# Substitutions at a nanobody interface with a dehydrogenase-domain protein

The starting design was a 117-residue nanobody against a 6-phosphogluconate dehydrogenase NADP-binding domain-containing protein from a Deltaproteobacteria bacterium.

Target sequence: MGEPVGIVGVGLLGSAVAGVLRDAGHPLVVHDVVAEKVSALAERGARAARSAAEVARNARVVFTVLPTLESVEDAIAGVDGVLAGATAQTVILPPCGWSRPRAPVAPPCSTLR

Starting nanobody: QVQLQESGGGLVQPGGSLRLSCAASGSISSIDLAGWYRQAPGKQREPVAISFNEVNAMYAEPVKGRFTISRDNAQNKVYLQMNSLKPEDTAVYYCWLLTIALRTRSWGQGTQVTVSS

Co-folded model of the target and the binder:
Amino acid sequence: MGEPVGIVGVGLLGSAVAGVLRDAGHPLVVHDVVAEKVSALAERGARAARSAAEVARNARVVFTVLPTLESVEDAIAGVDGVLAGATAQTVILPPCGWSRPRAPVAPPCSTLR
Amino acid sequence: QVQLQESGGGLVQPGGSLRLSCAASGSISSIDLAGWYRQAPGKQREPVAISFNEVNAMYAEPVKGRFTISRDNAQNKVYLQMNSLKPEDTAVYYCWLLTIALRTRSWGQGTQVTVSS
């Protein structure tokens, strides 16, 4: 069983990332401002967090899967953002915007459906 | 305490290029995240790029394919390569640094970029 992985943003792409990580054996901690999106993943065993800060308190690796830089920046450094719950071991990763990276934990944005 | 200083701004014609540099000094232990914002006259500050590490970056739509963020962690520097510049890129560009362990983000003073014929 892998270590918990956090996901902030569970729309279409974020849910696909969640599926890949779950299939790889990682417990999930998830948050989205739209409660219905979180509920669908919680039915499949993900832990629902009430804030990005709560995600960071319960997972070292946190993916920010959001459509704009403004929303990513707010999710990280905004009120109750990832930074508010982070430790020195916290790693924050995007799924999108990678310039041809190899990401052993998650697939690149361009390959997710 | 961390101080940031941008350089490399200036006046350039449309289609031209500039490379902005951001040098970090002071009590810096590491660069976790880094990025660039810009602010045009009379407008709100907007993000341009975020560097998550030496490999992963994210860009605002208007600059994708034209701008590249990079970093040199050994020298505590962050760069923004700006190609194919347009008049709408005219703004003051600010760099920032985020150190997760300190839960703080440091900002630079800004450097002016003007794209005009």

All structures and outcomes here were computed predictions of the interface, not measurements. Numbering runs sequentially along each chain, without an antibody scheme.

The nanobody sat across a largely hydrophobic surface of helix, strand and loop. Its CDR1 residue Leu33 met target Ile76, CDR2 covered target Leu69, Val72 and Ile92 through Pro94, and CDR3 reached target Leu83, Ala86 and Ala88. From the framework, Pro47 rested on target Leu69 and Glu70, while Tyr37 hydrogen-bonded to target Glu73.

## Round 1

Binder Ile100 to Tyr was paired with Arg103 to Met. Both original CDR3 residues touched target Leu83; the isoleucine also met target Ile92, and the arginine hydrogen-bonded to the backbone of target Ala86. The calculation strongly disfavored the pair. No reliable pose emerged, and either added bulk or the missing hydrogen-bond donor could have been responsible.

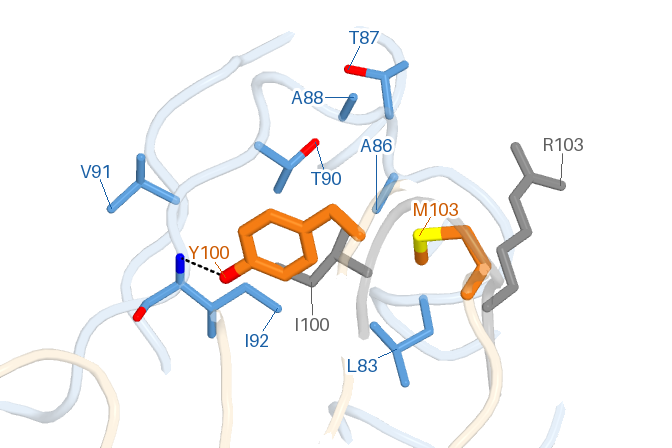
Binder Ile100 to Tyr and Arg103 to Met near target Leu83, Ala86 and Ile92, with old side chains gray, new ones orange and target residues blue. Here and below, any dashes link polar atoms that lie close in one sampled model; only those that persist from model to model count as bonds in the text.

## Round 2

Binder Asn56 to Gln came with Ile100 to Leu. The asparagine lay against target Pro94, the isoleucine against target Leu83 and Ile92. This variant came out ahead in the prediction and became the parent, the design on which later substitutions were built.

Gln56 kept the proline contact, Leu100 moved to target Thr90, and binder Leu33 gained target Ile92. Leucine's different branching may have allowed better repacking, though neither substitution was tested alone.

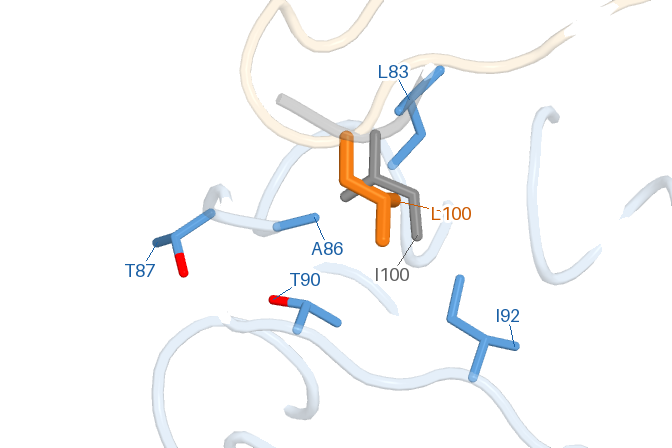
Binder Ile100 to Leu beside target Leu83, Thr90 and Ile92.

## Round 3

Binder Leu100 to Val and Ala101 to Phe changed neighbors that touched target Thr90 and Ala88, respectively. Together they were predicted to diminish binding sharply. The nanobody could not be placed with confidence; valine may have reached too little of the target loop, or phenylalanine may have crowded it.

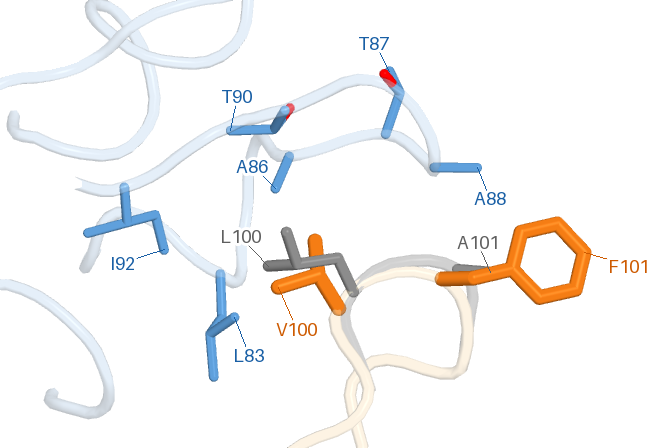
Binder Leu100 to Val and Ala101 to Phe near target Ala88 and Thr90.

## Round 4

Binder Ile50 to Tyr altered a CDR2 residue lying on the target helix at Leu69 and Glu73. The variant fell far behind in the prediction. It had no dependable pose, plausibly because a long aromatic side chain could not fit against the helix.

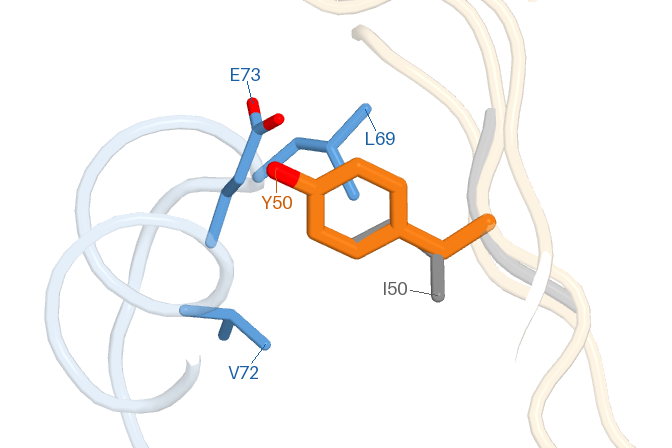
Binder Ile50 to Tyr, overlaid on the parent's pose, with target Leu69, Val72 and Glu73.

## Round 5

Binder Leu98 to Phe replaced a CDR3 contact with target Leu83. The calculation heavily disfavored it and settled on no convincing arrangement. Since both side chains are hydrophobic, size or shape was the likelier problem.

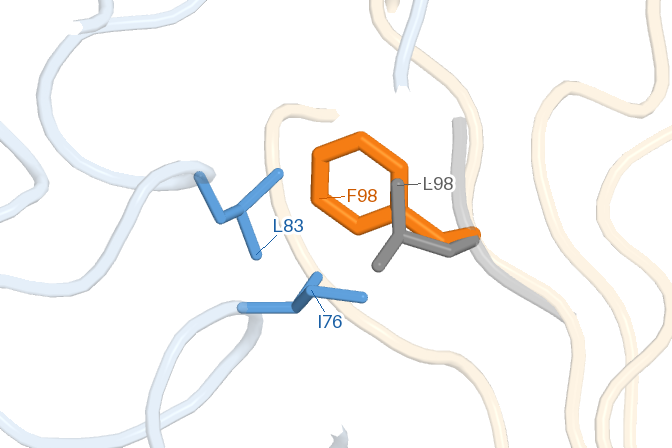
Binder Leu98 to Phe, placed on the parent's pose, near target Ile76 and Leu83.

## Round 6

Binder Ile31 to Asn changed a CDR1 residue with no consistent target contact. It was predicted to boost binding and was carried into the new parent. Asn31 only grazed target Thr90 and Val91. A small polar group may suit this partly exposed edge, but such light contacts do not establish the cause.

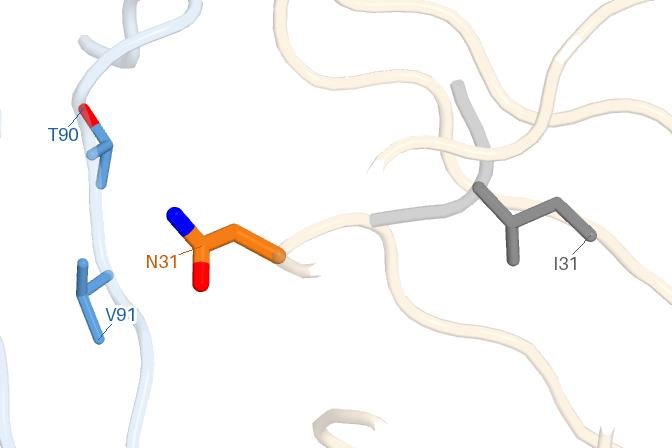
Binder Ile31 to Asn near target Thr90 and Val91, with the old binder overlaid on the new pose.

## Round 7

Binder Arg105 to Met replaced a residue that lay against target Glu73 and formed a salt bridge with it. The variant came out far behind in the prediction, without a trustworthy pose. Methionine is long but neutral, suggesting that the positive charge mattered in this parent.

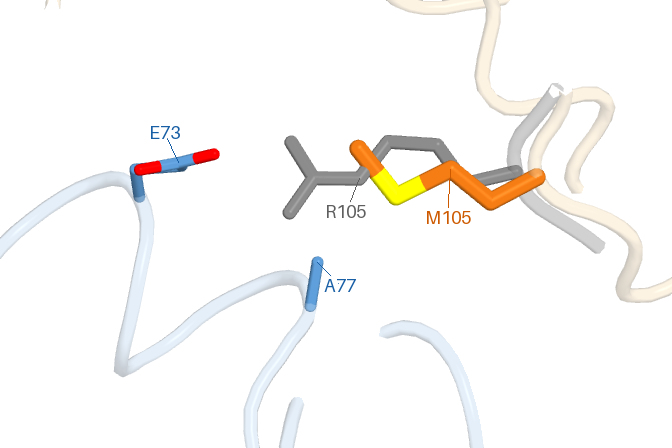
Binder Arg105 to Met, set on the parent's pose, beside target Glu73 and Ala77.

## Round 8

Binder Leu100 to Ile restored the starting residue, alongside Arg103 to Leu. Leu100 had touched target Thr90, while Arg103 held target Leu83 and the Ala86 backbone. The combination was strongly disfavored by the calculation.

The nanobody shifted, putting Ile100 on target Ala88 and Leu103 on target Ala86 and Thr87. Binder Leu33, Ala101 and Arg105 lost their packing against target Ile76, Ala88 and Glu73, respectively. Leucine's side chain cannot hydrogen-bond, which may have freed CDR3 to slide.

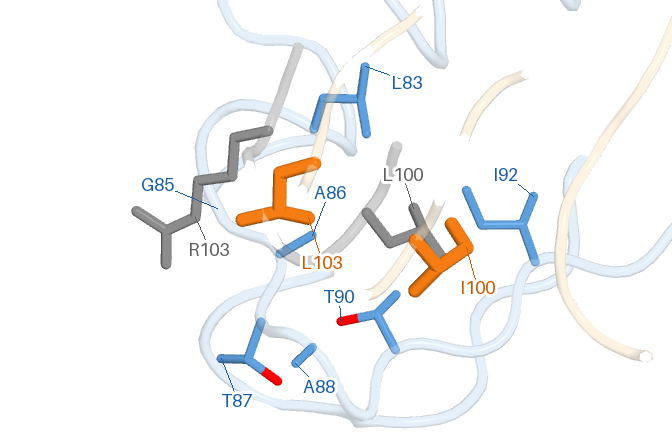
Binder Leu100 to Ile and Arg103 to Leu along target Ala86, Thr87, Ala88 and Thr90.

## Round 9

Binder Phe52 to Leu altered the CDR2 residue spanning target Val72, Ile92, Leu93 and Pro94. It was predicted to diminish binding greatly, and no reliable placement was found. Leucine probably lacked the ring's breadth to bridge helix and strand.

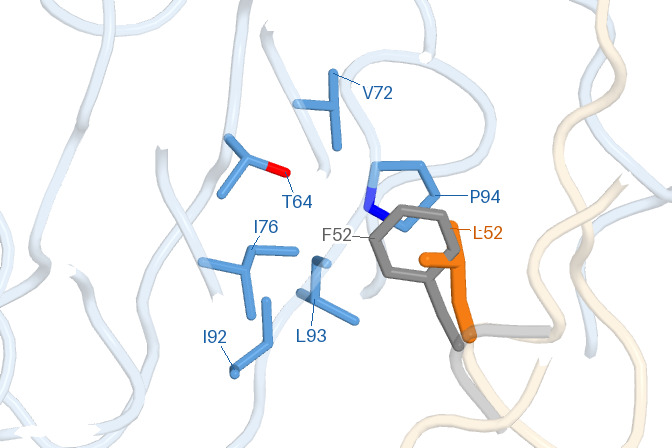
Binder Phe52 to Leu, superimposed on the parent's pose, among target Val72, Ile92, Leu93 and Pro94.

## Round 10

Binder Asn53 to Val accompanied Ala101 to Trp. The asparagine had brushed target Leu93, and the alanine rested on target Ala88. The pair finished far behind in the prediction.

Val53 skimmed target Val91 through Leu93, and Trp101 stayed on target Ala88. Binder Asn31 gained a hydrogen bond to that alanine's backbone, while binder Phe52 traded target Val72 for Ile76. Either this rearrangement or tryptophan's bulk may have been costly.

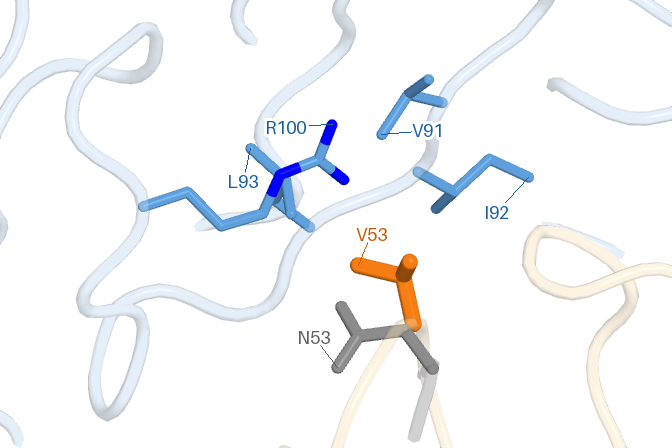
Binder Asn53 to Val beside target Val91, Ile92 and Leu93.

## Round 11

Binder Tyr59 to Leu changed a residue in faint contact with target Leu69 and Thr111. The prediction was essentially level, so the parent stayed. Leu59 grazed target Leu69 and Ser110. Binder Val55 gained a backbone hydrogen bond to target Leu112, binder Ala57 leaned on that leucine, and binder Leu98 reached target Ala77. Why these additions brought no benefit was unclear.

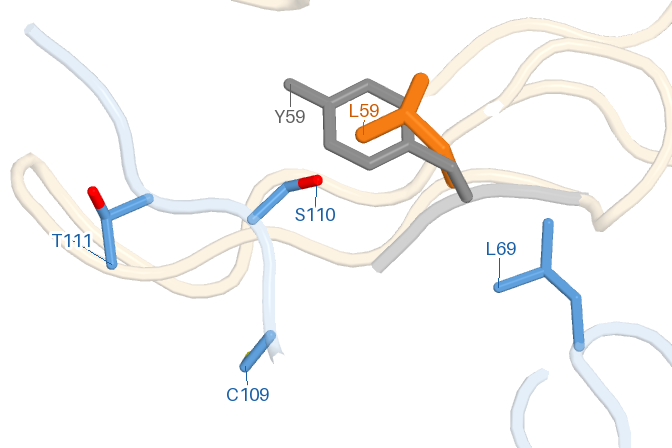
Binder Tyr59 to Leu near target Leu69, Ser110 and Thr111.

## Round 12

Binder Arg103 to Tyr, on its own, replaced the residue touching target Leu83 and bonding to the Ala86 backbone. The calculation disfavored it by a wide margin and gave no secure pose. A rigid phenol probably could not reproduce arginine's flexible reach to the backbone.

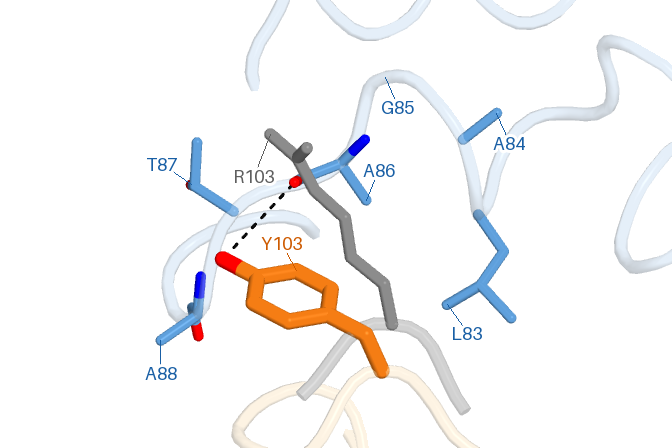
Binder Arg103 to Tyr beside target Leu83 through Ala88.

## Round 13

Binder Ala57 to Asn altered a residue that just reached target Ser110. Predicted binding was about unchanged, and the substitution was not kept. Asn57 made no lasting contact, consistent with a peripheral position, although binder Arg105 lost its packing against target Glu73.

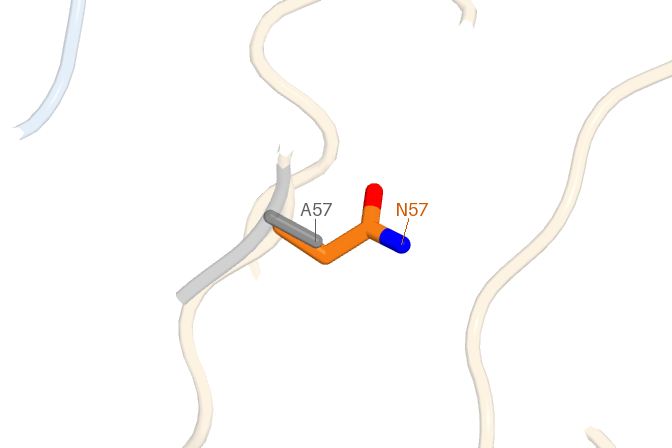
Binder Ala57 to Asn, with no target residue near enough to draw.

## Round 14

Binder Asn53 to Met revisited the light contact with target Leu93. The variant came out behind in the prediction. Met53 brushed target Val91 and Leu93. As in round 10, binder Asn31 bonded to the target Ala88 backbone and binder Phe52 left target Val72 for Ile76. Hydrophobic replacements here may therefore unsettle the neighboring ring.

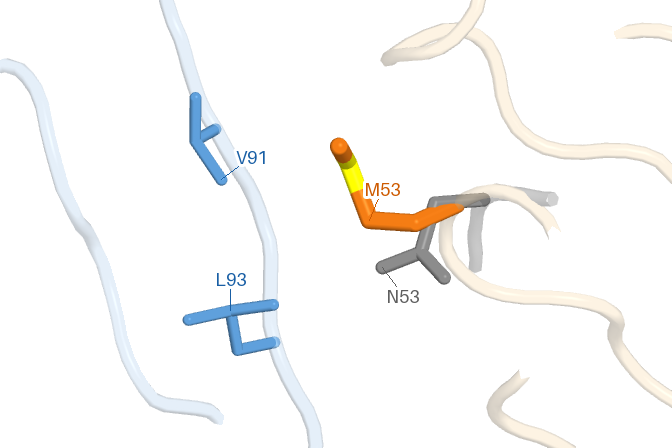
Binder Asn53 to Met next to target Val91 and Leu93.

## Round 15

Binder Phe52 to Ser was combined with Arg103 to Val. The ring had covered target Val72 and Ile92 through Pro94, and the arginine had engaged target Leu83 and Ala86. The pair was predicted to diminish binding severely. No credible pose remained, consistent with earlier losses on replacing either residue alone.

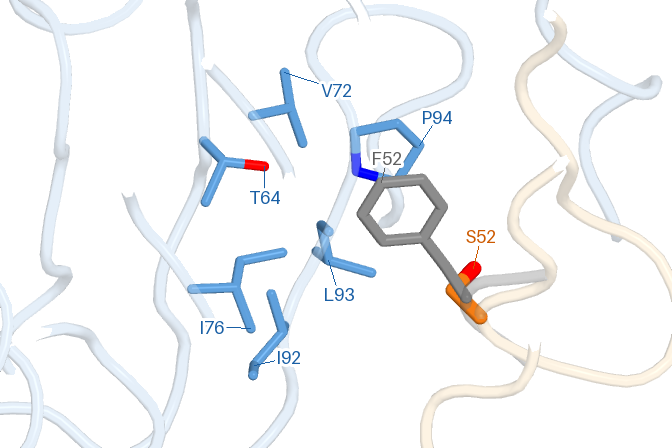
Binder Phe52 to Ser, laid over the parent's pose, with target Val72, Ile92 and Pro94.

## Round 16

Binder Met58 to Glu changed a CDR2 residue resting on target Leu69 and Val72. The calculation favored it, and it became the parent. Glu58 lay against target Pro94 instead. Its carbon stem may cover the proline while its charge stays solvated, but the contacts alone do not explain the gain.

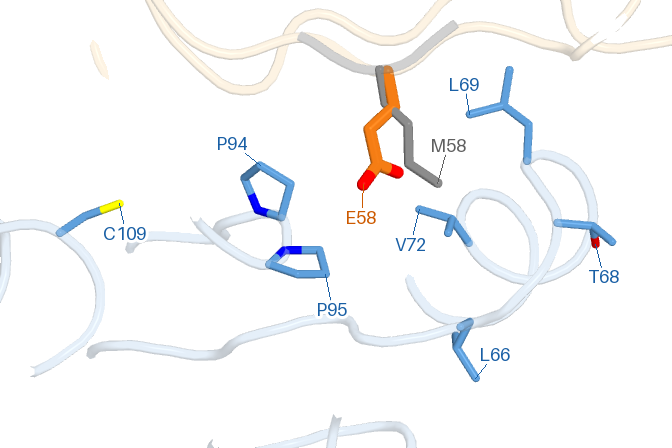
Binder Met58 to Glu among target Leu69, Val72 and Pro94.

## Round 17

Binder Gln56 to Tyr came with Arg103 to Tyr. The glutamine touched target Pro94, and the arginine bonded to the target Ala86 backbone. This variant landed far behind in the prediction.

Tyr56 covered target Pro94, Cys96 and Gly97, Tyr103 met target Ala86 and Thr87, and binder Tyr37 regained its starting contacts with target Glu73. However, the backbone hydrogen bond disappeared, and binder Ala101 and Arg105 lost target Ala88 and Ala77, respectively. Given round 12, losing the arginine was the likelier cause.

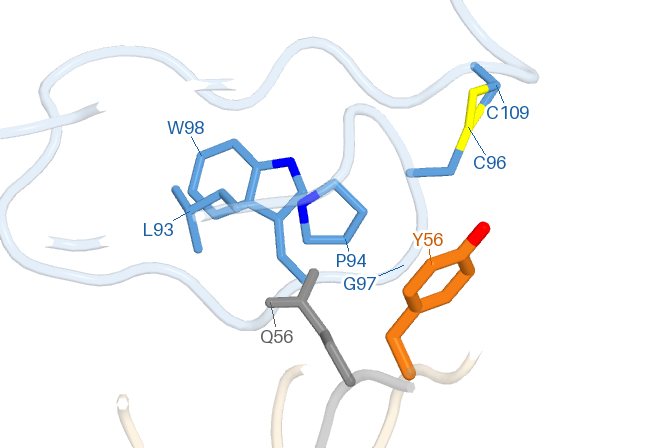
Binder Gln56 to Tyr near target Pro94, Cys96 and Gly97.

## What this target wants from a binder

The best design came from round 16 and stood far ahead of the start, with a confidently predicted interface. It carried Ile31 to Asn, Asn56 to Gln, Met58 to Glu and Ile100 to Leu.

Final nanobody: QVQLQESGGGLVQPGGSLRLSCAASGSISSNDLAGWYRQAPGKQREPVAISFNEVQAEYAEPVKGRFTISRDNAQNKVYLQMNSLKPEDTAVYYCWLLTLALRTRSWGQGTQVTVSS

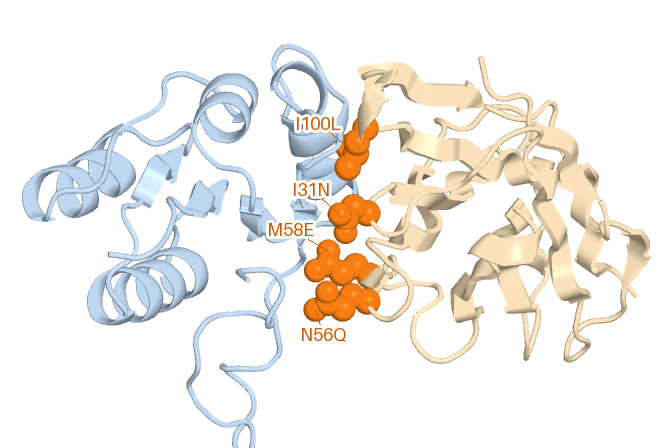
The final complex, with the target pale blue, the binder pale orange and side chains that differ from the start as orange spheres.

The predictions favor a closely fitted hydrophobic center: binder Phe52 bridging target Val72 and Ile92 through Pro94, with aliphatic binder Leu33, Ile50 and Leu98 against the helical surface. They also favor binder Arg103 bonding to the target Ala86 backbone, since every variant lacking it fell far behind. A positive partner for target Glu73 appears useful too. In the final model binder Arg45 supplied that salt bridge, while binder Arg105 rested on target Ala77.

Around this center, the predictions favor binder Asn31 by target Val91 and binder Glu58 by target Pro94. Binder Gln56 and Leu100 were supported only as a pair, and binder positions 57 and 59 each tolerated the substitution tried.

The predictions argue against aromatic replacements at binder positions 50 and 98, smaller residues at 52, hydrophobic ones at 53, and removing either CDR3 arginine. Large rings at 100 or 101 are also suspect, though tested only in pairs. Extra contacts at the edge did not compensate in the models when the central packing or the backbone hydrogen bond was disturbed.